# Substitutions in a nanobody designed against ribosomal protein uL6

An arginine projecting from a helix marked the binding site on large ribosomal subunit protein uL6 from Synechococcus sp. In the starting nanobody (VHH) complex, it met both acidic and aromatic side chains. All structures and binding effects described here were computed rather than measured, and may be mistaken.

Target sequence: MSRIGRRPIALPAKVEIQIDGQHIAVKGPKGQLSRSLPPLITVQQNAQMLTVSRLNDSRPARQLHGLCRTLVANMVDGVSKGFERRLELVGVGYRAAIQGSKLVLNVGYSHPVEIPFPPGIQIAVEGNNIIVVSGTDKELVGNTAARIRAVRPPEPYKGKGIRYLGEQVRRKAGKSGKAKK

Starting nanobody: QVQLVETGGGLVQPGGSLRLSCTASGFALDYYGMNWVRQAPGKGLEWLSGIKYFKGTTSYADSVKGRFTISRDNAKNTLYLQMNSLQPDDTAVYFCARDLLSELTGDILFFDYWGQGTQVTVSS

Co-folded model of the target and the binder:
Amino acid sequence: MSRIGRRPIALPAKVEIQIDGQHIAVKGPKGQLSRSLPPLITVQQNAQMLTVSRLNDSRPARQLHGLCRTLVANMVDGVSKGFERRLELVGVGYRAAIQGSKLVLNVGYSHPVEIPFPPGIQIAVEGNNIIVVSGTDKELVGNTAARIRAVRPPEPYKGKGIRYLGEQVRRKAGKSGKAKK
Amino acid sequence: QVQLVETGGGLVQPGGSLRLSCTASGFALDYYGMNWVRQAPGKGLEWLSGIKYFKGTTSYADSVKGRFTISRDNAKNTLYLQMNSLQPDDTAVYFCARDLLSELTGDILFFDYWGQGTQVTVSS
């Protein structure tokens, strides 16, 4: 079902779009983004609305239609208001800090883990245990947050590690409770 | 400004080998899925190979499995395609393509940035 792809995308007043064939660029108060769309998908502007359309009803075109509409909507929202993802360090002695343009993680390894900011991403630390990843590109914000979490994913017993803020971490019973059932 | 620049194409005899390179700028290559795609004359796009962000898991189309090898060098921000045992039906324009979403879907070609392509011609 591709009805998500058919819904128009409203352009906020301060967001501009330029469409040149398969290439789209959006500019807004938070910055600018551009992307090329696959050949099966087109974008048209009518007044302050964008419509994402597919060229045919093939299965790839239907799946791409919804995905591309979501991508374009995310570009508009990103340059307008931005995106962020928050992570939490859980564990005694676990901490994060910013050093120049690098995130420095002390999460139980013998040495700190350093993660440089990818272009277009800002990373901040609140209270040495909350990591805030922000930027205009929602997908890059998400991938950056996932990479940070992957440094030390939450373990299932005490939940120690790096988790998304509010993430439910599945717990297993302790040693006396037996893992088998 | 995101750019992808392919090099290494050319004319090669059947059975020969080429290594294609794709140098990325404006983004860190290992934060994205990276892929090789080709377009033979008069044909549509054919996905050949991909390497996932972060873990670097590789995948291949059946038509090239065993002959082509994808790799990347994160220090040089460069993606590679080693092509062996080339045949005339491998003649095509070869593109490097960046992707955030195809790792979620697995079977849909969706790439947000492409290189300009490099021509590979396999003939006697």

Residues are numbered sequentially along each chain, without an antibody numbering scheme. Every substitution was in the binder, and each mutant was compared with the template, the best design at that point.

## CDR1 and CDR3 near target N143

Evaluation of Y31->F in CDR1 suggested poorer predicted binding. Y31 had rested against target P118, L140, T144 and R147 and made a backbone hydrogen bond to N143. The mutant could not be placed reliably on the target, so contacts did not explain the cost of removing the hydroxyl.

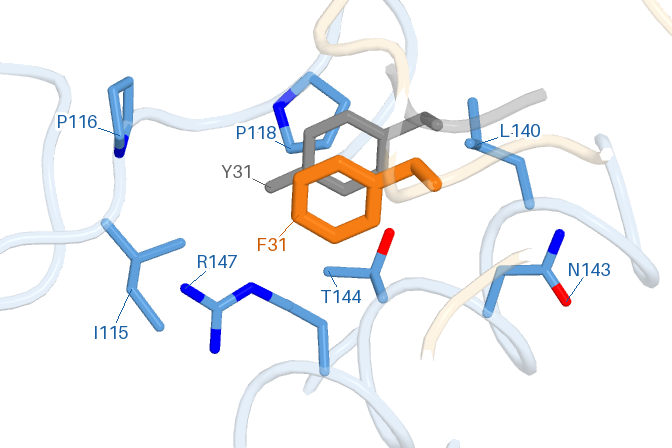
Y31->F, with the old side chain in gray, the new one in orange and target residues, including P118, L140 and R147, in blue. Dashes in these pictures mark polar contacts in a single prediction; only those that persist from model to model count as bonds in the text.

Once L101->Y was introduced in CDR3, the modelled interaction strengthened greatly. Leucine had touched target E139, whereas tyrosine made a backbone hydrogen bond to N143. Binder S102 took over the E139 contact and binder L104 settled on target T70 and L71, so the gain may have reflected a better-seated loop. This mutant became the template.

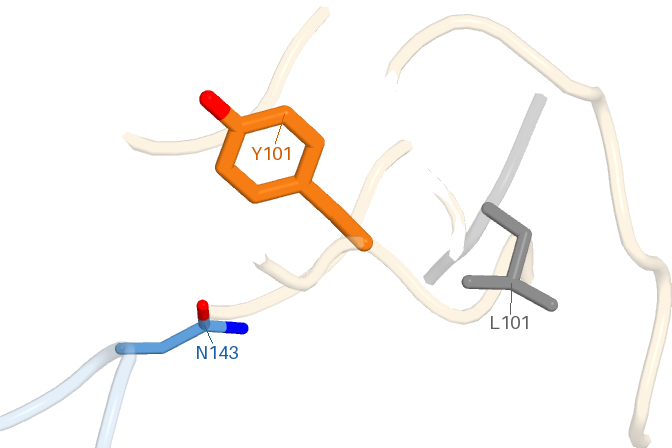
L101->Y beside target N143, with the old binder overlaid on the new pose.

## CDR2 and the ends of CDR3

The Y53->W mutant was predicted to bind about as well as the template. This CDR2 tyrosine had contacted target N143 and hydrogen-bonded to its backbone. Tryptophan lost the bond but extended to target R147, possibly an even trade, and was not retained.

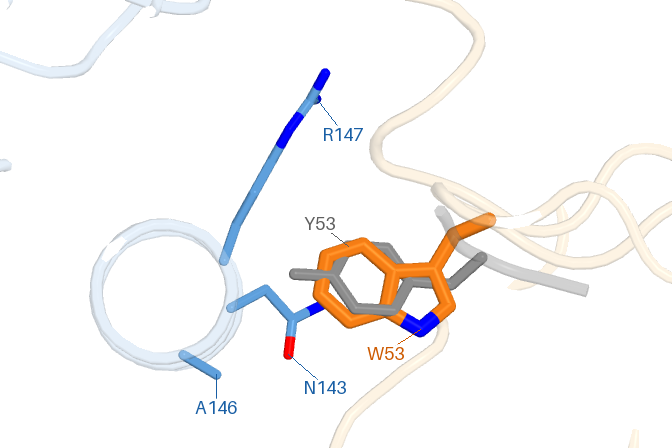
Y53->W with target N143, A146 and R147.

Y113->L, at the end of CDR3, yielded an equivalent binder in the model. Tyrosine had lain against target H23, S34 and R35 and hydrogen-bonded to S34, while leucine made no lasting contact. Those strand interactions apparently added little, although Y113 was kept.

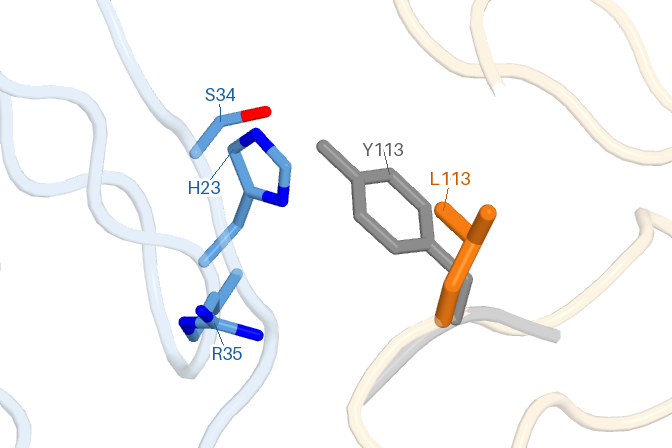
Y113->L with target H23, S34 and R35.

For D99->N, the predicted call was no effect on binding. Neither residue held a target contact from this position early in CDR3. The pose moved, with binder L100 exchanging its packing against target R35 for a backbone hydrogen bond, and the template stood.

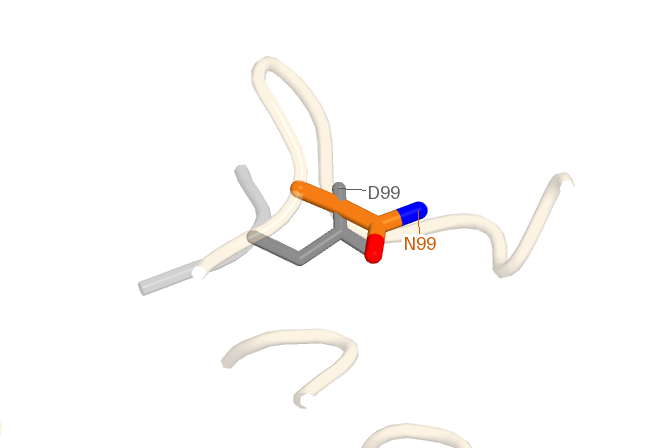
D99->N, with no target residue near enough to draw.

## CDR3 along the target's leucines and R35

The computed verdict on E103->D was an equivalent binder. The shorter side chain kept its negative charge and, like glutamate, did not steadily engage the target. The pose shifted and binder Y101 lost its hydrogen bond to target N143, suggesting that this bond was replaceable.

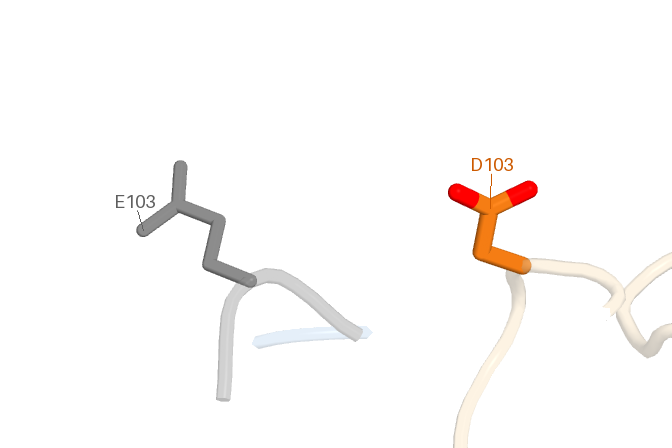
E103->D, with the old binder overlaid on the new pose and no target residue in range.

Assessment of F110->M pointed to weaker predicted binding. Phenylalanine had occupied a hydrophobic patch formed by target P38, L67, C68 and L71. Methionine met L64 instead, in an altered pose. A flexible chain probably covered this patch less well than a broad, rigid ring.

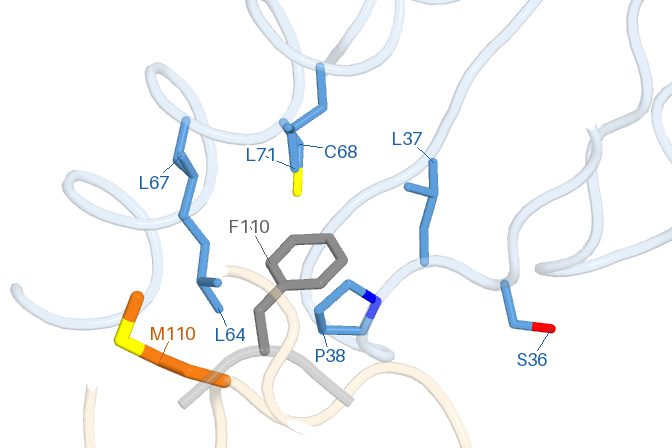
F110->M among target P38, L64, L67, C68 and L71.

With L104->D in place, the modelled interaction weakened sharply. Leucine had leaned on target T70 and L71, but aspartate found no stable partner and the binder moved. A carboxylate is costly to strip of water, which likely made it unsuitable for this largely nonpolar surface.

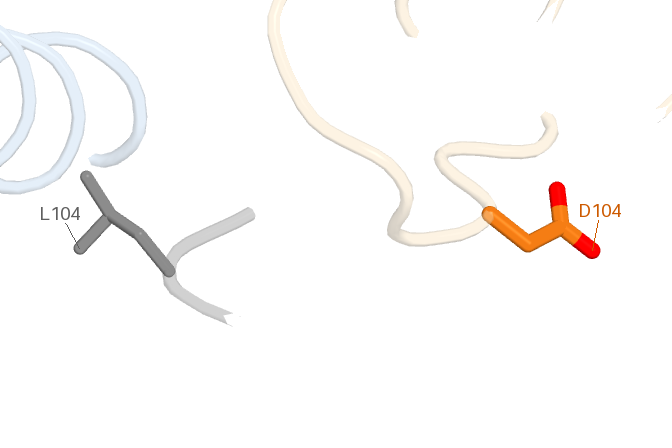
L104->D, with the old binder superimposed on the new pose and no target residue close enough to show.

Back in CDR2, the Y53->L mutant was expected to bind much like the template. Leucine preserved the packing against target N143 without tyrosine's hydrogen bond. In this template, neither that bond nor an aromatic ring appeared necessary.

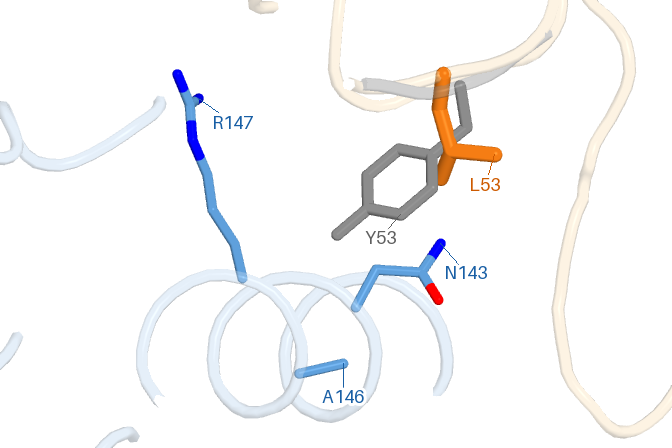
Y53->L with target N143, A146 and R147.

I108->Q, applied to CDR3, yielded a looser predicted binder. Both residues only grazed target L64 and L67, where a polar amide may have been less welcome. The salt bridge between binder D30 and target R147 also disappeared, so the cause was not clearly local.

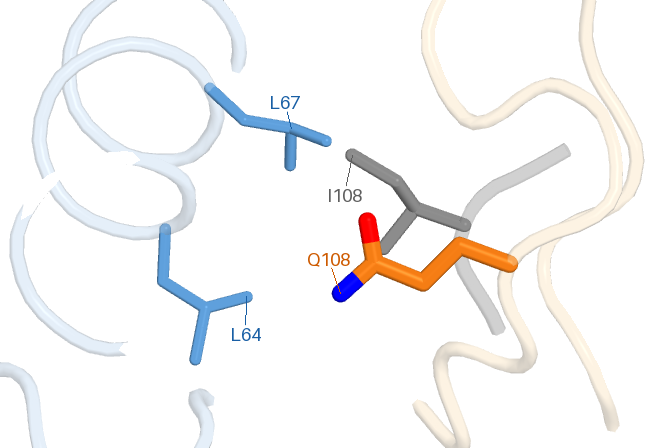
I108->Q beside target L64 and L67.

The prediction for D112->G was reduced binding. Aspartate had formed a salt bridge with target R35 and a backbone-to-backbone hydrogen bond with S36. Glycine merely brushed S36, and the pose changed. Loss of the charge pair and added backbone flexibility may both have contributed.

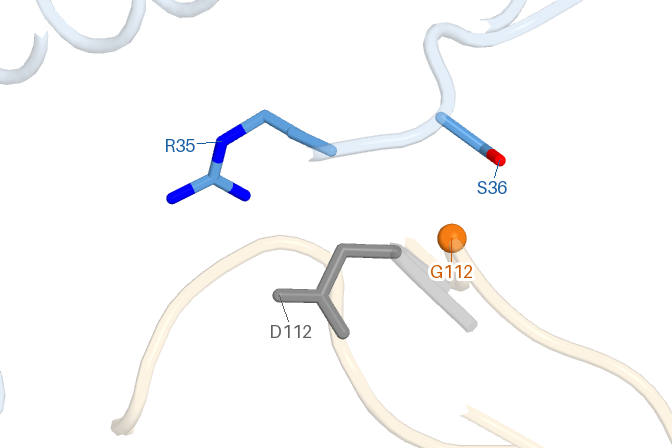
D112->G with target R35 and S36.

## The loops around target P118, R147 and L67

Y31->F/Y101->L/T105->I was judged an impaired binder in the model. F31 kept most of the tyrosine's contacts and added target N143, L101 traded the N143 bond for contact with E139, and I105 lost the threonine's contact with target L67. The pose moved, and binder D30 lost its salt bridge. The result agreed with that of Y31->F alone but could not be assigned to one substitution.

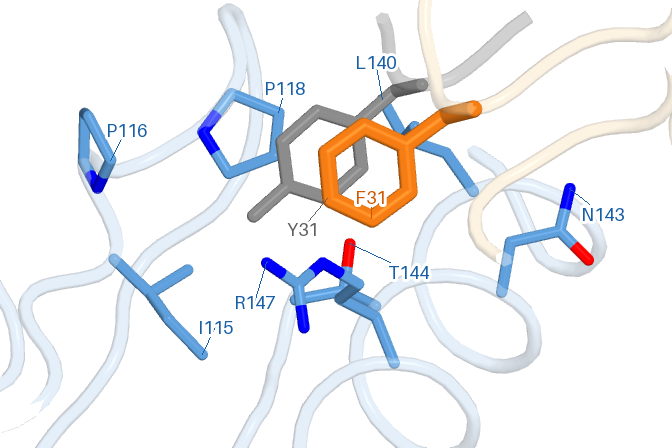
Y31->F in the combined mutant, with target P118, N143, T144 and R147.

Evaluating Y53->P/Y101->L/L104->D suggested far poorer predicted binding. In a shifted pose, P53 and D104 lacked stable contacts, while L101 lay against target L67. L104->D had been very damaging alone and may have sufficed here, although proline could also have distorted CDR2.

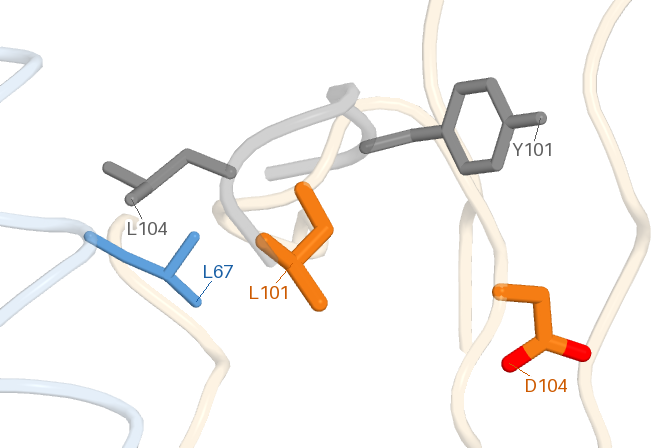
L104->D and Y101->L with target L67, the old binder overlaid on the new pose.

Once D30->E was introduced in CDR1, the computed interaction weakened. Glutamate kept the salt bridge to target R147, so the local contacts did not explain the decline. Binder T105 and F110 both lost contact with target L67, perhaps an indirect effect of accommodating the longer acid.

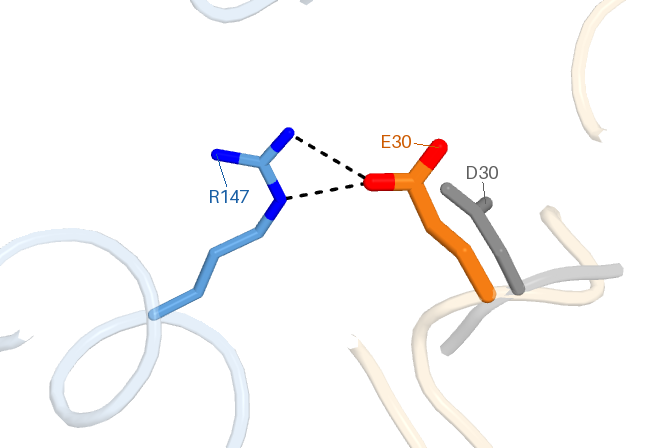
D30->E beside target R147.

The G26->N/F54->A/L104->F mutant was predicted to bind much worse. N26 lost the glycine's faint contact with target P119, A54 met A146 where the ring had covered R147, and F104 lay on target L67 instead of T70 and L71. The pose also changed, and the individual effects could not be separated.

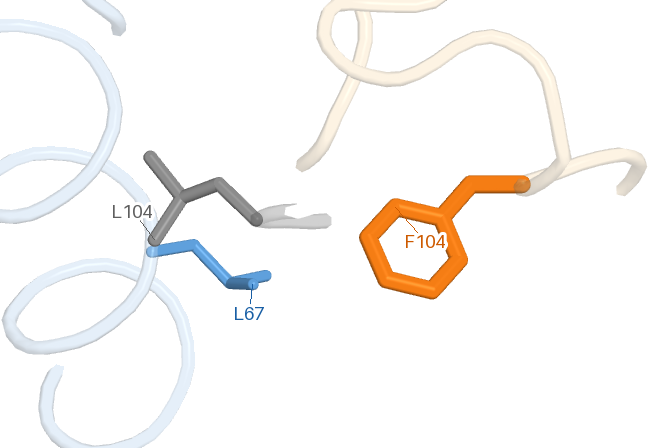
L104->F with target L67, the old binder superimposed on the new pose.

A28->W, applied to CDR1, yielded a slightly tighter predicted binder. Alanine had scarcely reached target P118 and P119, whereas tryptophan spread across P116, F117, P118 and P119. Aromatic rings stack well on proline, which plausibly accounted for the small gain. W28 joined Y101 in the template.

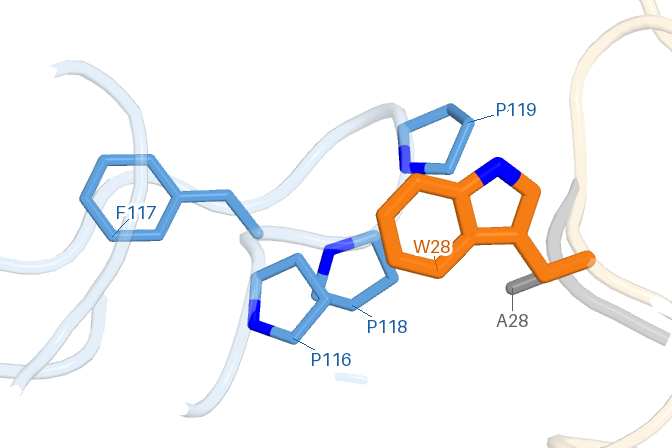
A28->W with target P116, F117, P118 and P119.

For Y53->W/Y101->L/D107->N, the predicted call was enhanced binding, and this mutant became the template. W53 pressed against target N143 and R147, which tyrosine had only skimmed in the preceding template. L101 contacted target L67 instead of N143, and position 107 had no persistent contact before or after. Y53->W had been neutral earlier and tyrosine had been strongly preferred at 101, so the gain probably depended on context, including the other substitutions.

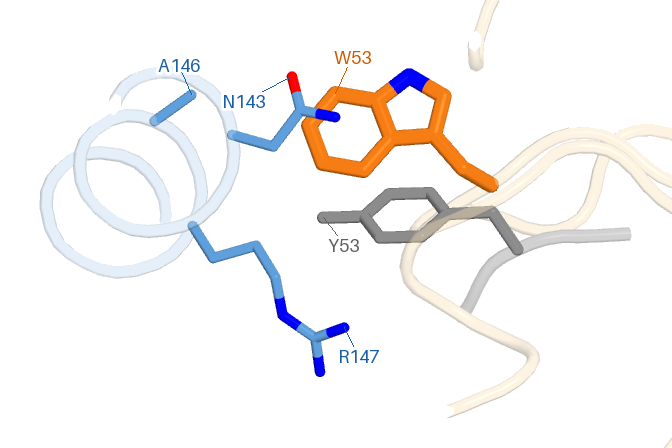
Y53->W in the combined mutant, with target N143, A146 and R147.

The modelled verdict on W53->Q was an impaired binder. Glutamine hardly reached target N143 and lost R147, while neighbouring binder F54 left target A150. This supported a packing role for tryptophan in this template, without showing that it alone had caused the preceding gain. W53 was retained.

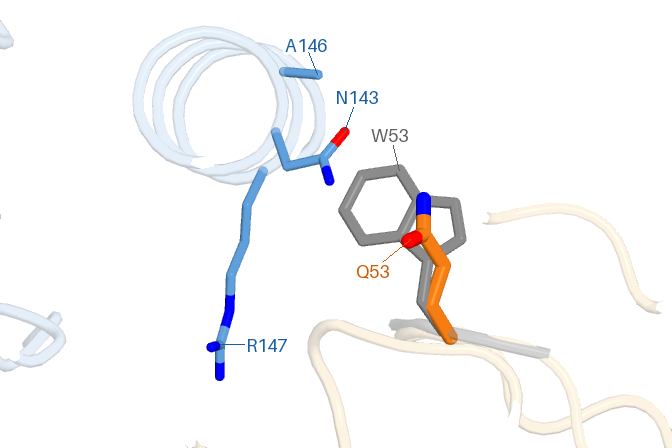
W53->Q with target N143, A146 and R147.

## The whole interface

The best design carried A28->W/Y53->W/D107->N, with position 101 back at its original leucine. It was predicted to bind far better than the starting nanobody, and its interface was modelled with confidence.

Final nanobody: QVQLVETGGGLVQPGGSLRLSCTASGFWLDYYGMNWVRQAPGKGLEWLSGIKWFKGTTSYADSVKGRFTISRDNAKNTLYLQMNSLQPDDTAVYFCARDLLSELTGNILFFDYWGQGTQVTVSS

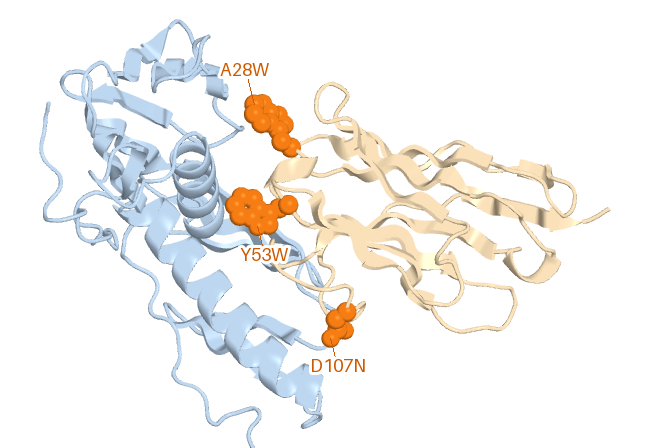
The final complex, with the target in pale blue, the binder in pale orange and side chains that differ from the start as orange spheres.

The predictions favored aromatic coverage of the target's P116–P119 stretch and the helix bearing N143 and R147. In the binder, this meant tyrosine at 31, tryptophan at 28 for a slight gain and, in the final context, tryptophan at 53 beside F54. They also favored aspartates opposite the target arginines, with binder D30 facing R147 and binder D112 facing R35.

Toward target L64, L67 and L71, the predictions favored a hydrophobic CDR3 that retained L104, I108 and F110. The preference at binder position 101 appeared to depend on context, while 99, 103 and 113 tolerated the substitutions tried. The models disfavored aspartate at 104 most strongly among single substitutions, and also glutamine at 53 or 108, methionine at 110, glycine at 112, and even the conservative D30->E and Y31->F.